Tuning a nanobody against a Tumebacillus GAF domain protein

The target is a GAF domain-containing protein from Tumebacillus, possibly just one domain of the full protein.

Target sequence: MLHVHTRIQRELDRLRTEIEVDFVAIALTDPTEHVIRFRFVSGNRNDRYKRIVLRPGKGLAGTVIRMGRPLLMQFTEPKSLDDPREYSILLAEGLKSLVGVPMEADGGCVPSMMLVGCRSYREFSNEDVARILAKANELRAWIHRHDFPVYSKEKGHEGVNP

Starting nanobody: QVQLVESGGGLVQAGGSLRLSCAASGLAFSDYIMGWFRQAPGKEREFVAAITWDGSTRYADSVKGRFTISRDNSKNTQYLQMNSLKPEDTAVYYCAASQYIRIGNSTQYDYWGQGTQVTVSS

Modelled complex:
């Protein structure tokens, strides 16, 4: 369990450097409470992400998960949002541009997404989005092995799924 | 191969209305976010409105309450109903399509029409 969390964290830190962004996060759906929470972050400036709880289909993460497609946001000014609570992570981290991508699910898996963002204006190309999506799908394979198993109290099953 | 064609532009008095249409060929609207942008002389192209494949809409603050975006998937066409037009709405209006949800000022849409002129006289 701790080994997998540490590896996921390392991969997020690496991705943040490789694509030269300020912030990376993974949000997971909790199937018991049917809420979405940010479980992994890299480059955060505060701990507000820990208190963000989203209903399905709500906010940036809920929208990406519901639609199953990438979402891009770019602002020259941090305003013109319909409901600031729906974009709490953007406000909490001061993001001016971001990409949210769905993380591929293996049927029956908890829905999840990865967010990448900058505190300055930046345009993300289709090539950037494809690279971010590919990385998200790599990390999903690791998270899938350790999300909410049906019978196990301890999530550290031995072996690696193929 | 993909074409987006705008129509419905023209000259109108302040306070008047226009309806823009954008017909698409080579793509199915059910797979895309459709949007409208505009560009006034000497200014950068700016976001006006967008509609997702599930019907959710977004608008720039400057047009909220006055403009309405809609779509008809059976005709592969989207519309922009523009009411209470102001001289400041004068611009070339562009139809655009994106396979990703885009919020804010992004102009990285995948496909663009050639534009239709809207002129609002005072």
């Amino acid at each position: 369990m701790l080994h997998v969390h540490t590896r996921i964290q390392r991969e997020l830190d690496r991705l943040r450097t490789e694509i030269e962004v300020d912030f990376v996060a993974i949000a997971l759906t909790d199937p018991t409470e049917h809420v979405i929470r940010f479980r992994f972050v890299s480059g955060n400036r505060n701990d507000r992400y820990k208190r963000i709880v989203l209903r399905p289909g709500k906010g940036l993460a809920g929208t990406v998960i519901r639609m199953g497609r990438p979402l891009l946001m770019q602002f020259t000014e941090p305003k013109s949002l319909d409901d600031p609570r729906e974009y709490s992570i953007l406000l909490a981290e001061g993001l001016k541009s971001l990409v949210g991508v769905p993380m591929e699910a293996d049927g029956g898996c908890v829905p999840s997404m990865m967010l990448v963002g900058c505190r300055s204006y930046r345009e993300f190309s289709n090539e950037d989005v494809a690279r971010i999506l590919a990385k998200a799908n790599e990390l999903r394979a690791w998270i899938h092995r350790h999300d909410f198993p049906v019978y196990s109290k301890e999530k550290g099953h031995e072996g690696v799924n193929p | 191969q993909v074409q987006l064609v705008e129509s419905g532009g023209g000259l109108v008095q302040a306070g008047g209305s226009l309806r823009l249409s954008c017909a698409a060929s080579g793509l199915a609207f059910s797979d895309y976010i459709m949007g409208w942008f505009r560009q006034a002389p000497g200014k950068e192209r700016e976001f006006v409105a967008a509609i997702t494949w599930d019907g959710s809409t977004r608008y720039a603050d400057s047009v909220k309450g006055r403009f309405t975006i809609s779509r008809d998937n059976s005709k592969n066409t989207q519309y922009l109903q523009m009411n209470s037009l102001k001289p400041e709405d004068t611009a070339v209006y562009y139809c655009a399509a994106s396979q990703y949800i885009r919020i804010g000022n992004s102009t990285q849409y995948d496909y663009w029409g050639q534009g239709t002129q809207v002129t609002v006289s005072s």

The site centers on a target strand running from Leu71 to Gln74. Just before it come the target's helix residues Arg66 and Met67 and loop residues Arg69 and Pro70. Phe75 and Thr76 follow the strand, with Glu123, Asn126 and Val129 alongside. The nanobody lays CDR3 against the strand through backbone hydrogen bonds, while CDR1 and CDR2 meet the end of the helix and the loop after it. All structures and binding outcomes here are computed, not measured.

1. The first trial makes two swaps, D31Y and S106I. Binder Asp31 in CDR1 has a salt bridge and a backbone hydrogen bond to target Arg69, and binder Ser106 in CDR3 hydrogen-bonds to target Gln74. For this pair, predicted binding is lower than at the start. No reliable pose emerges, but giving up two polar contacts for bulkier side chains is a plausible cost.

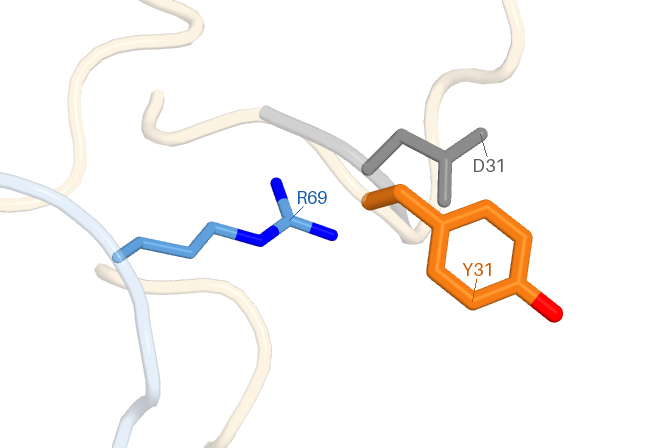
D31Y overlaid on the earlier pose near target Arg69, with the old side chain gray, the new one orange and target residues blue. Dashes in these pictures mark polar contacts in a single prediction; the discussion ignores those that don't recur across predictions.

2. Next are I101T and Q108F, both in CDR3. Binder Ile101 rests against target Met67 and Leu71 and pairs its backbone with target Pro70 and Leu72, while binder Gln108 hydrogen-bonds to target Glu123. Predicted affinity shows a steep decline from the starting design. The model cannot place this variant with confidence. Threonine probably covers the hydrophobic patch poorly, and phenylalanine cannot make glutamine's hydrogen bond.

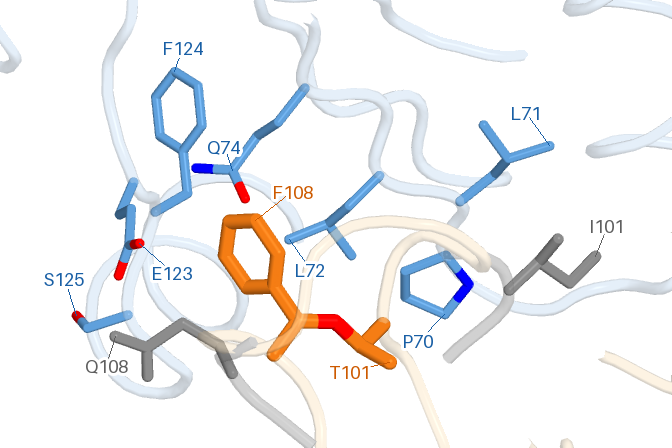
I101T and Q108F overlaid on the earlier pose, near target Pro70, Leu71, Leu72 and Glu123.

3. Y100S comes with I101Y. Binder Tyr100 in CDR3 lies across target Pro70, Leu72, Asn126 and Val129, and binder Ile101 covers target Met67 and Leu71. This variant is predicted to bind far more loosely, with no dependable pose. Shrinking one side chain while enlarging its neighbor may spoil the fit on both sides of the strand.

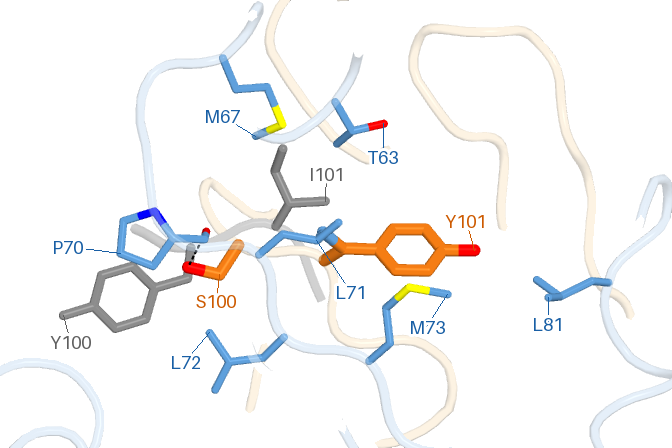
I101Y and Y100S, with target Met67, Pro70, Leu71 and Leu72.

4. This trial combines I103S and S106F. Binder Ile103 in CDR3 contacts target Leu71 and Met73 and pairs its backbone with target Leu72 and Gln74, while binder Ser106 also bonds to that glutamine. Following these swaps, the binder is expected to bind more weakly. The pose is uncertain, but serine may be too short to cover the strand, or phenylalanine may suit its polar neighbor badly.

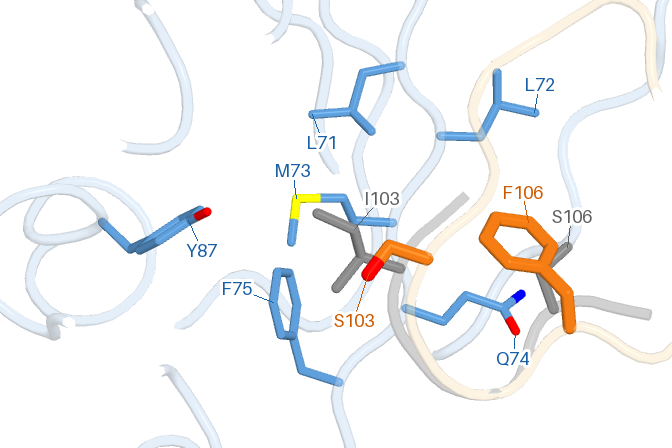
I103S and S106F, with target Leu71, Met73 and Gln74.

5. D31S and Y100F alter the binder's salt bridge to target Arg69 and its ring over target Pro70, Leu72, Asn126 and Val129. For this pair, predicted binding is about steady, and the starting design stays the best design so far. Binder Ser31 keeps the backbone bond, Phe100 loses only target Asn126, and binder Arg102 loses contact with target Leu72. Neither the salt bridge nor the tyrosine hydroxyl looks essential.

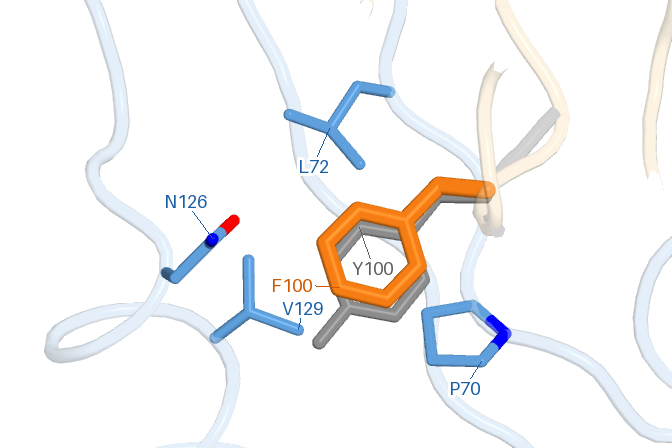
Y100F, with target Pro70, Leu72, Asn126 and Val129.

6. Y100H and R102L change two CDR3 residues, Tyr100 and Arg102, that both lean on target Leu72. The affinity prediction is a large decline from the best design so far, and no trustworthy pose results. Histidine is smaller and more polar than tyrosine or phenylalanine and may suit that hydrophobic surface less, though the leucine could also contribute.

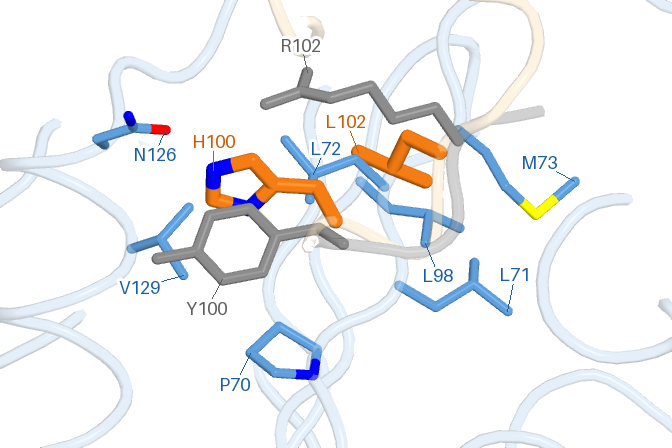
Y100H and R102L overlaid on the earlier pose, near target Pro70, Leu72 and Val129.

7. G104R and T107Y enlarge two CDR3 residues. Binder Gly104 only grazes target Gln74 and Phe75, and binder Thr107 has no lasting target contact. The variant is modelled as binding much more loosely and finds no convincing pose. Lost contacts do not explain this, but the loop may need glycine's small size or backbone freedom.

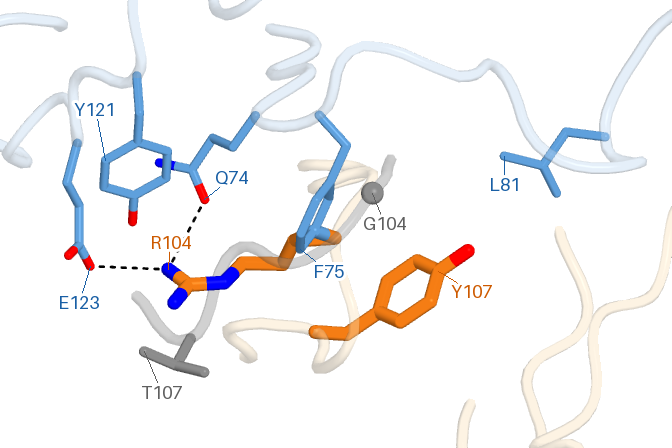
G104R and T107Y, with target Gln74, Phe75, Tyr121 and Glu123.

8. D31S returns with R102N, replacing the binder aspartate paired with target Arg69 and the binder arginine lying on target Leu72. Following these swaps, predicted binding is far weaker, with no reliable pose. Since D31S is tolerated in trial 5, suspicion falls on R102N. That trial also loses the arginine's contact at no clear cost, so this contact alone is not the explanation.

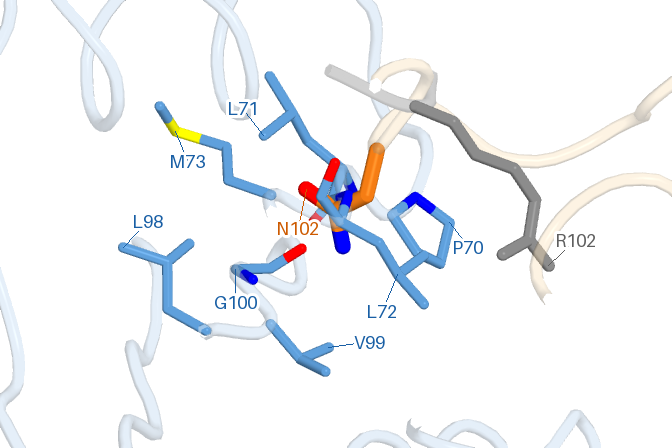
R102N overlaid on the earlier pose, near target Pro70, Leu71, Leu72 and Met73.

9. I101T and I103P replace the two binder isoleucines that pair with the strand and cover target Met67, Leu71 and Met73. For this pair, computed binding is much lower, and the pose is unresolved. Proline has no backbone NH to donate, so it probably disrupts strand pairing, while threonine offers less hydrophobic surface.

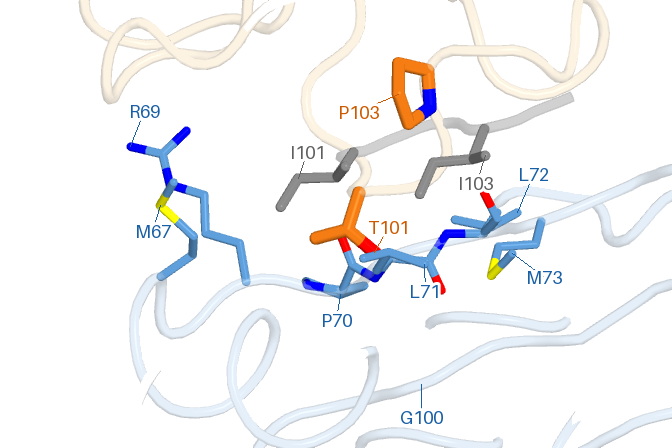
I101T and I103P overlaid on the earlier pose, near target Met67, Leu71, Leu72 and Met73.

10. G104V is tried with N105L. Binder Gly104 brushes target Gln74 and Phe75, while binder Asn105 pairs its backbone with target Gln74 and hydrogen-bonds to target Thr76. Predicted affinity declines sharply from the best design so far. With no firm pose to inspect, my guess is that branched valine strains the loop, leucine forfeits a useful hydrogen bond, or both.

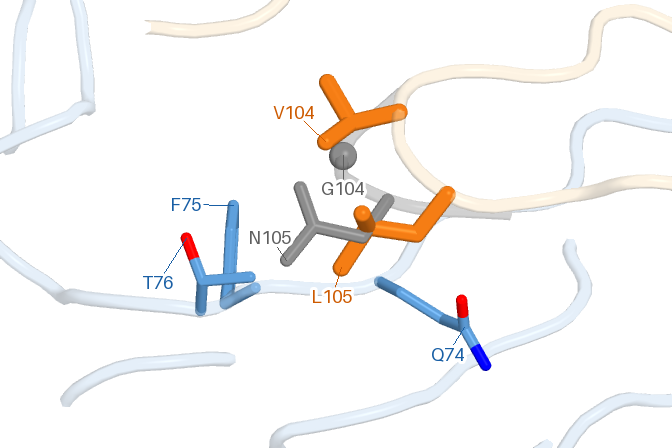
N105L and G104V, with target Gln74, Phe75 and Thr76.

11. W53F is tried with I103R. Binder Trp53 in CDR2 sits on target Met67 and Arg69, and binder Ile103 on target Leu71 and Met73. This variant is predicted to bind more tightly and becomes the best design so far. Both new side chains keep those partners, with arginine's long aliphatic stem presumably standing in for isoleucine. Binder Arg58 gains a salt bridge to target Asp82, and binder Ile101 and Asn105 settle against target Arg69 and Thr76, respectively. These gains may outweigh the hydrogen bonds lost to target Gln74 and Asn126, but neither swap can be credited alone.

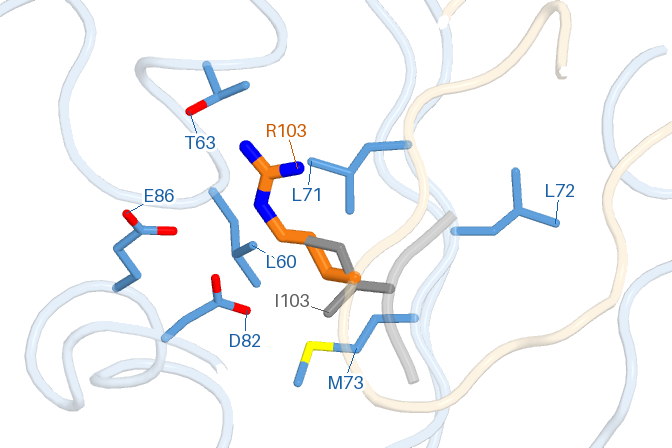
I103R, with target Leu71, Met73, Asp82 and Glu86.

12. On that new background come Y100E and G104S. Binder Tyr100 covers target Pro70, Leu72 and Val129, and binder Gly104 lightly touches target Met73, Gln74 and Asp82. Following these swaps, the binder is predicted to bind far more weakly, without a credible pose. A carboxylate is probably a poor match for the hydrophobic patch, and losing glycine may add to the cost.

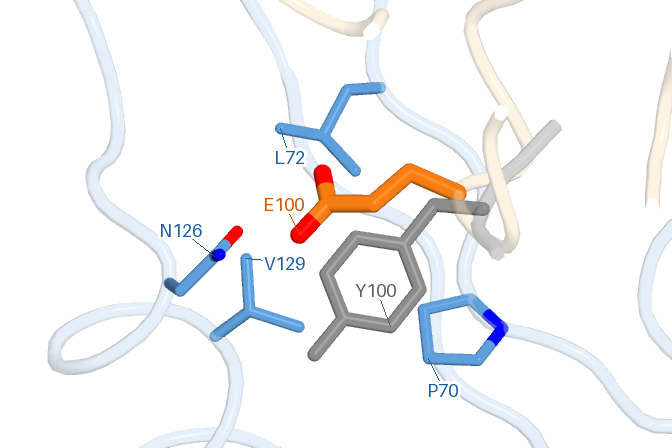
Y100E overlaid on the earlier pose, near target Pro70, Leu72, Asn126 and Val129.

13. Next are R103Y and N105G. Binder Arg103 lies on target Leu71 and Met73, and binder Asn105 touches and hydrogen-bonds to target Thr76. For this pair, predicted binding is lower. Tyrosine keeps arginine's contacts, but glycine makes no stable ones, the pose shifts, and binder Ile101 leaves target Arg69. Two consecutive glycines may make the loop too flexible.

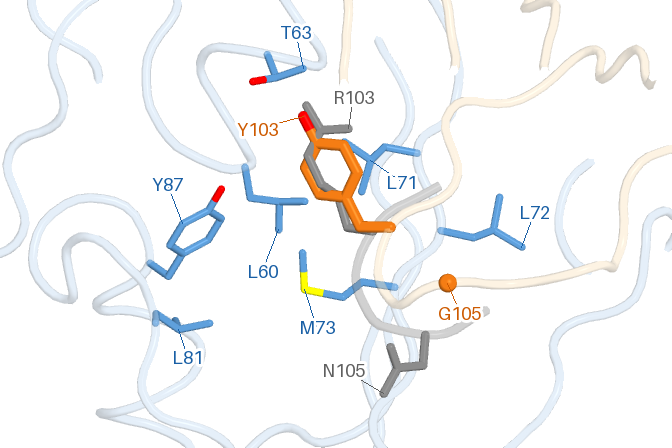
R103Y and N105G, with target Leu71, Leu72, Met73 and Tyr87.

14. D31N and I33Y both fall in CDR1. Binder Asp31 now holds target Arg69 only through a backbone hydrogen bond, and binder Ile33 has no consistent target contact. Predicted affinity shows a large improvement over the best design so far, and both swaps are kept. Asn31 retains the bond and Tyr33 gains no steady contact, so the contacts do not explain the result. The tyrosine might support the binder's own loops, but that is speculation.

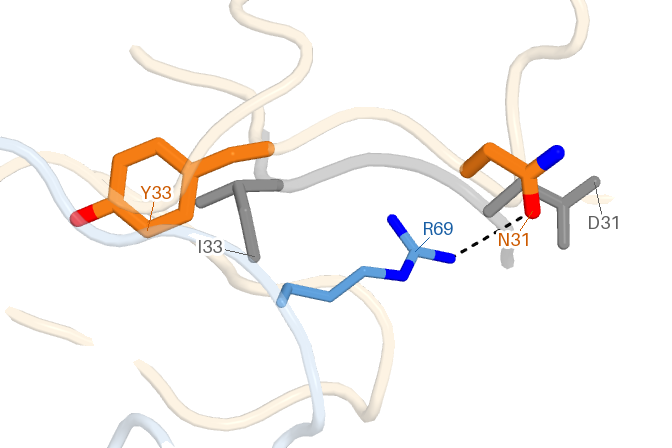
D31N and I33Y, with target Arg69.

15. This trial combines T52S and N105P. Binder Thr52 in CDR2 just grazes target Met67, and binder Asn105 hydrogen-bonds to the backbone of target Gln74 and Thr76. The variant is expected to bind more tightly, and both swaps carry forward. Binder Ser52 still makes only glancing contact, while Pro105 gives up those bonds and rests against target Phe75. Proline may help by packing on the ring and stiffening the loop, though its effect is not isolated.

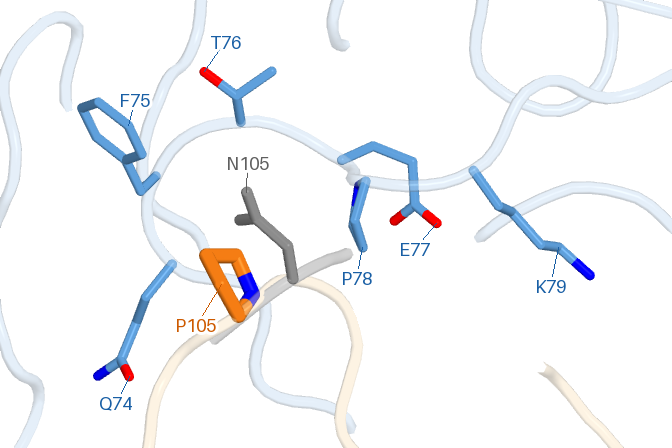
N105P, with target Gln74, Phe75 and Thr76.

16. P105R comes with D110Y. Binder Pro105 sits on target Phe75, and binder Asp110 in CDR3 scarcely reaches target Asn126. Following these swaps, modelled binding is much weaker. Yet binder Arg105 pairs its backbone with target Gln74 and touches Thr76, binder Tyr110 hydrogen-bonds to target Asn126, and binder Ile101 reaches target Thr63. Perhaps proline's packing and rigidity are worth more than these additions, or the aspartate has a structural role.

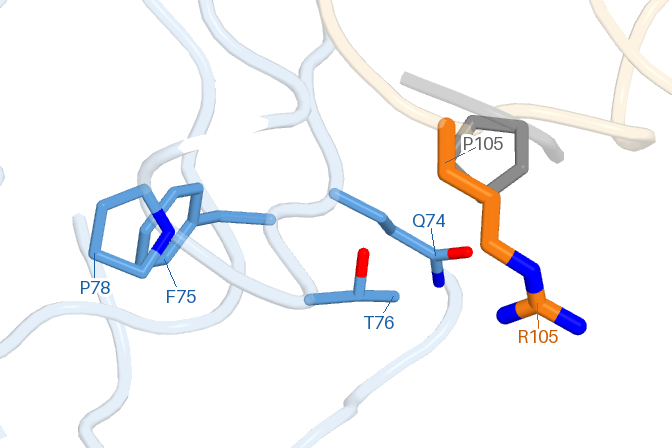
P105R, with target Gln74, Phe75, Thr76 and Pro78.

17. R58H is paired with I101L. Binder Arg58 in CDR2 now hydrogen-bonds to target Tyr87, and binder Ile101 covers target Met67 and Leu71. For this pair, predicted binding is far lower. Histidine makes no lasting contact, and leucine keeps the backbone bonds and target Leu71 but loses Met67. Arginine's reach, isoleucine's shape or both probably matter.

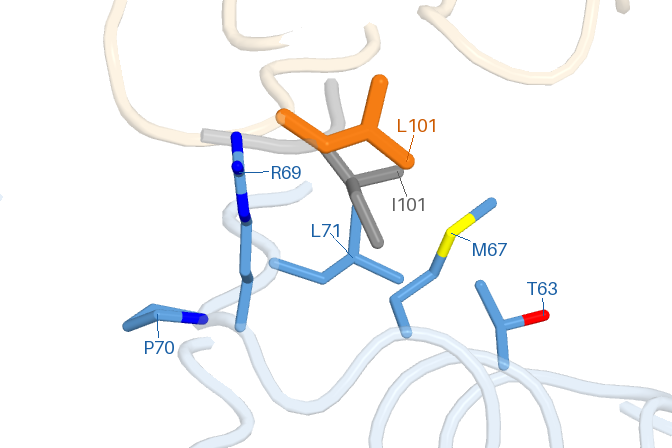
I101L, with target Met67, Pro70 and Leu71.

18. R103Y and P105G replace the binder arginine on target Leu71 and Met73 and the binder proline on target Phe75. Predicted affinity declines from the best design so far. Tyrosine again preserves the contacts, while glycine has no steady partner. Binder Tyr100 regains target Asn126, but binder Arg58 loses target Tyr87. As in trial 13, a looser loop is plausible, although the two swaps are never separated.

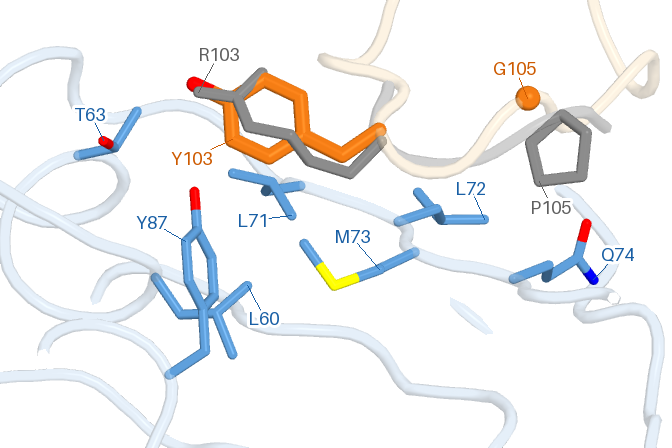
R103Y and P105G, with target Leu71, Met73, Gln74 and Tyr87.

The overall best is the design from trial 15, which carries D31N, I33Y, T52S, W53F, I103R and N105P. It is predicted to bind far better than the start, and its interface is modelled with confidence.

Final sequence: QVQLVESGGGLVQAGGSLRLSCAASGLAFSNYYMGWFRQAPGKEREFVAAISFDGSTRYADSVKGRFTISRDNSKNTQYLQMNSLKPEDTAVYYCAASQYIRRGPSTQYDYWGQGTQVTVSS

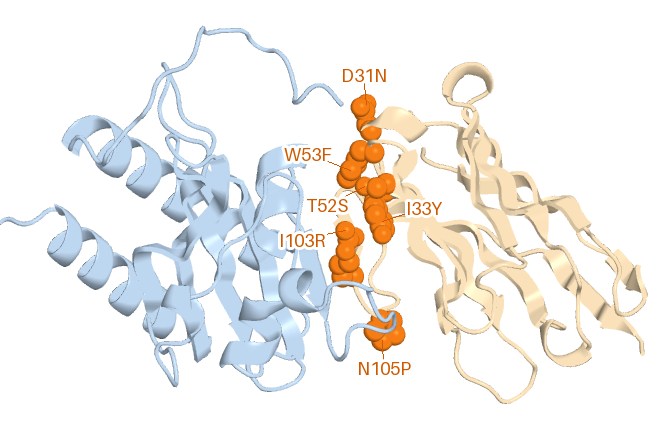
The whole final complex, with the target pale blue, the binder pale orange and side chains that differ from the start as orange spheres.

The predictions favor a CDR3 whose backbone pairs with target Pro70, Leu72 and Gln74 through binder positions 101 and 103. They favor tyrosine or phenylalanine at 100 over target Pro70, Leu72 and Val129, and isoleucine at 101 against target Met67 and Leu71. The preferred loop continues with arginine at 102, a side chain with a substantial nonpolar stretch such as arginine at 103, glycine at 104, and proline at 105 against target Phe75.

Around that core, the favored design puts binder Phe53 on target Met67 and Arg69 and keeps a polar rim. Binder Asp54 meets target Arg66, binder Arg58 meets target Tyr87, and binder Ser106 and Gln108 meet target Gln74. Binder Asn31 and Tyr33 are favored as a pair, for reasons the contacts leave open.

Because the swaps come in pairs, the warnings are inferences. The predictions argue against small or markedly polar residues at binder position 100, serine or proline at 103, glycine at 105, bulky hydrophobic residues at 106, and replacing binder Ile101, Arg102 or Gly104.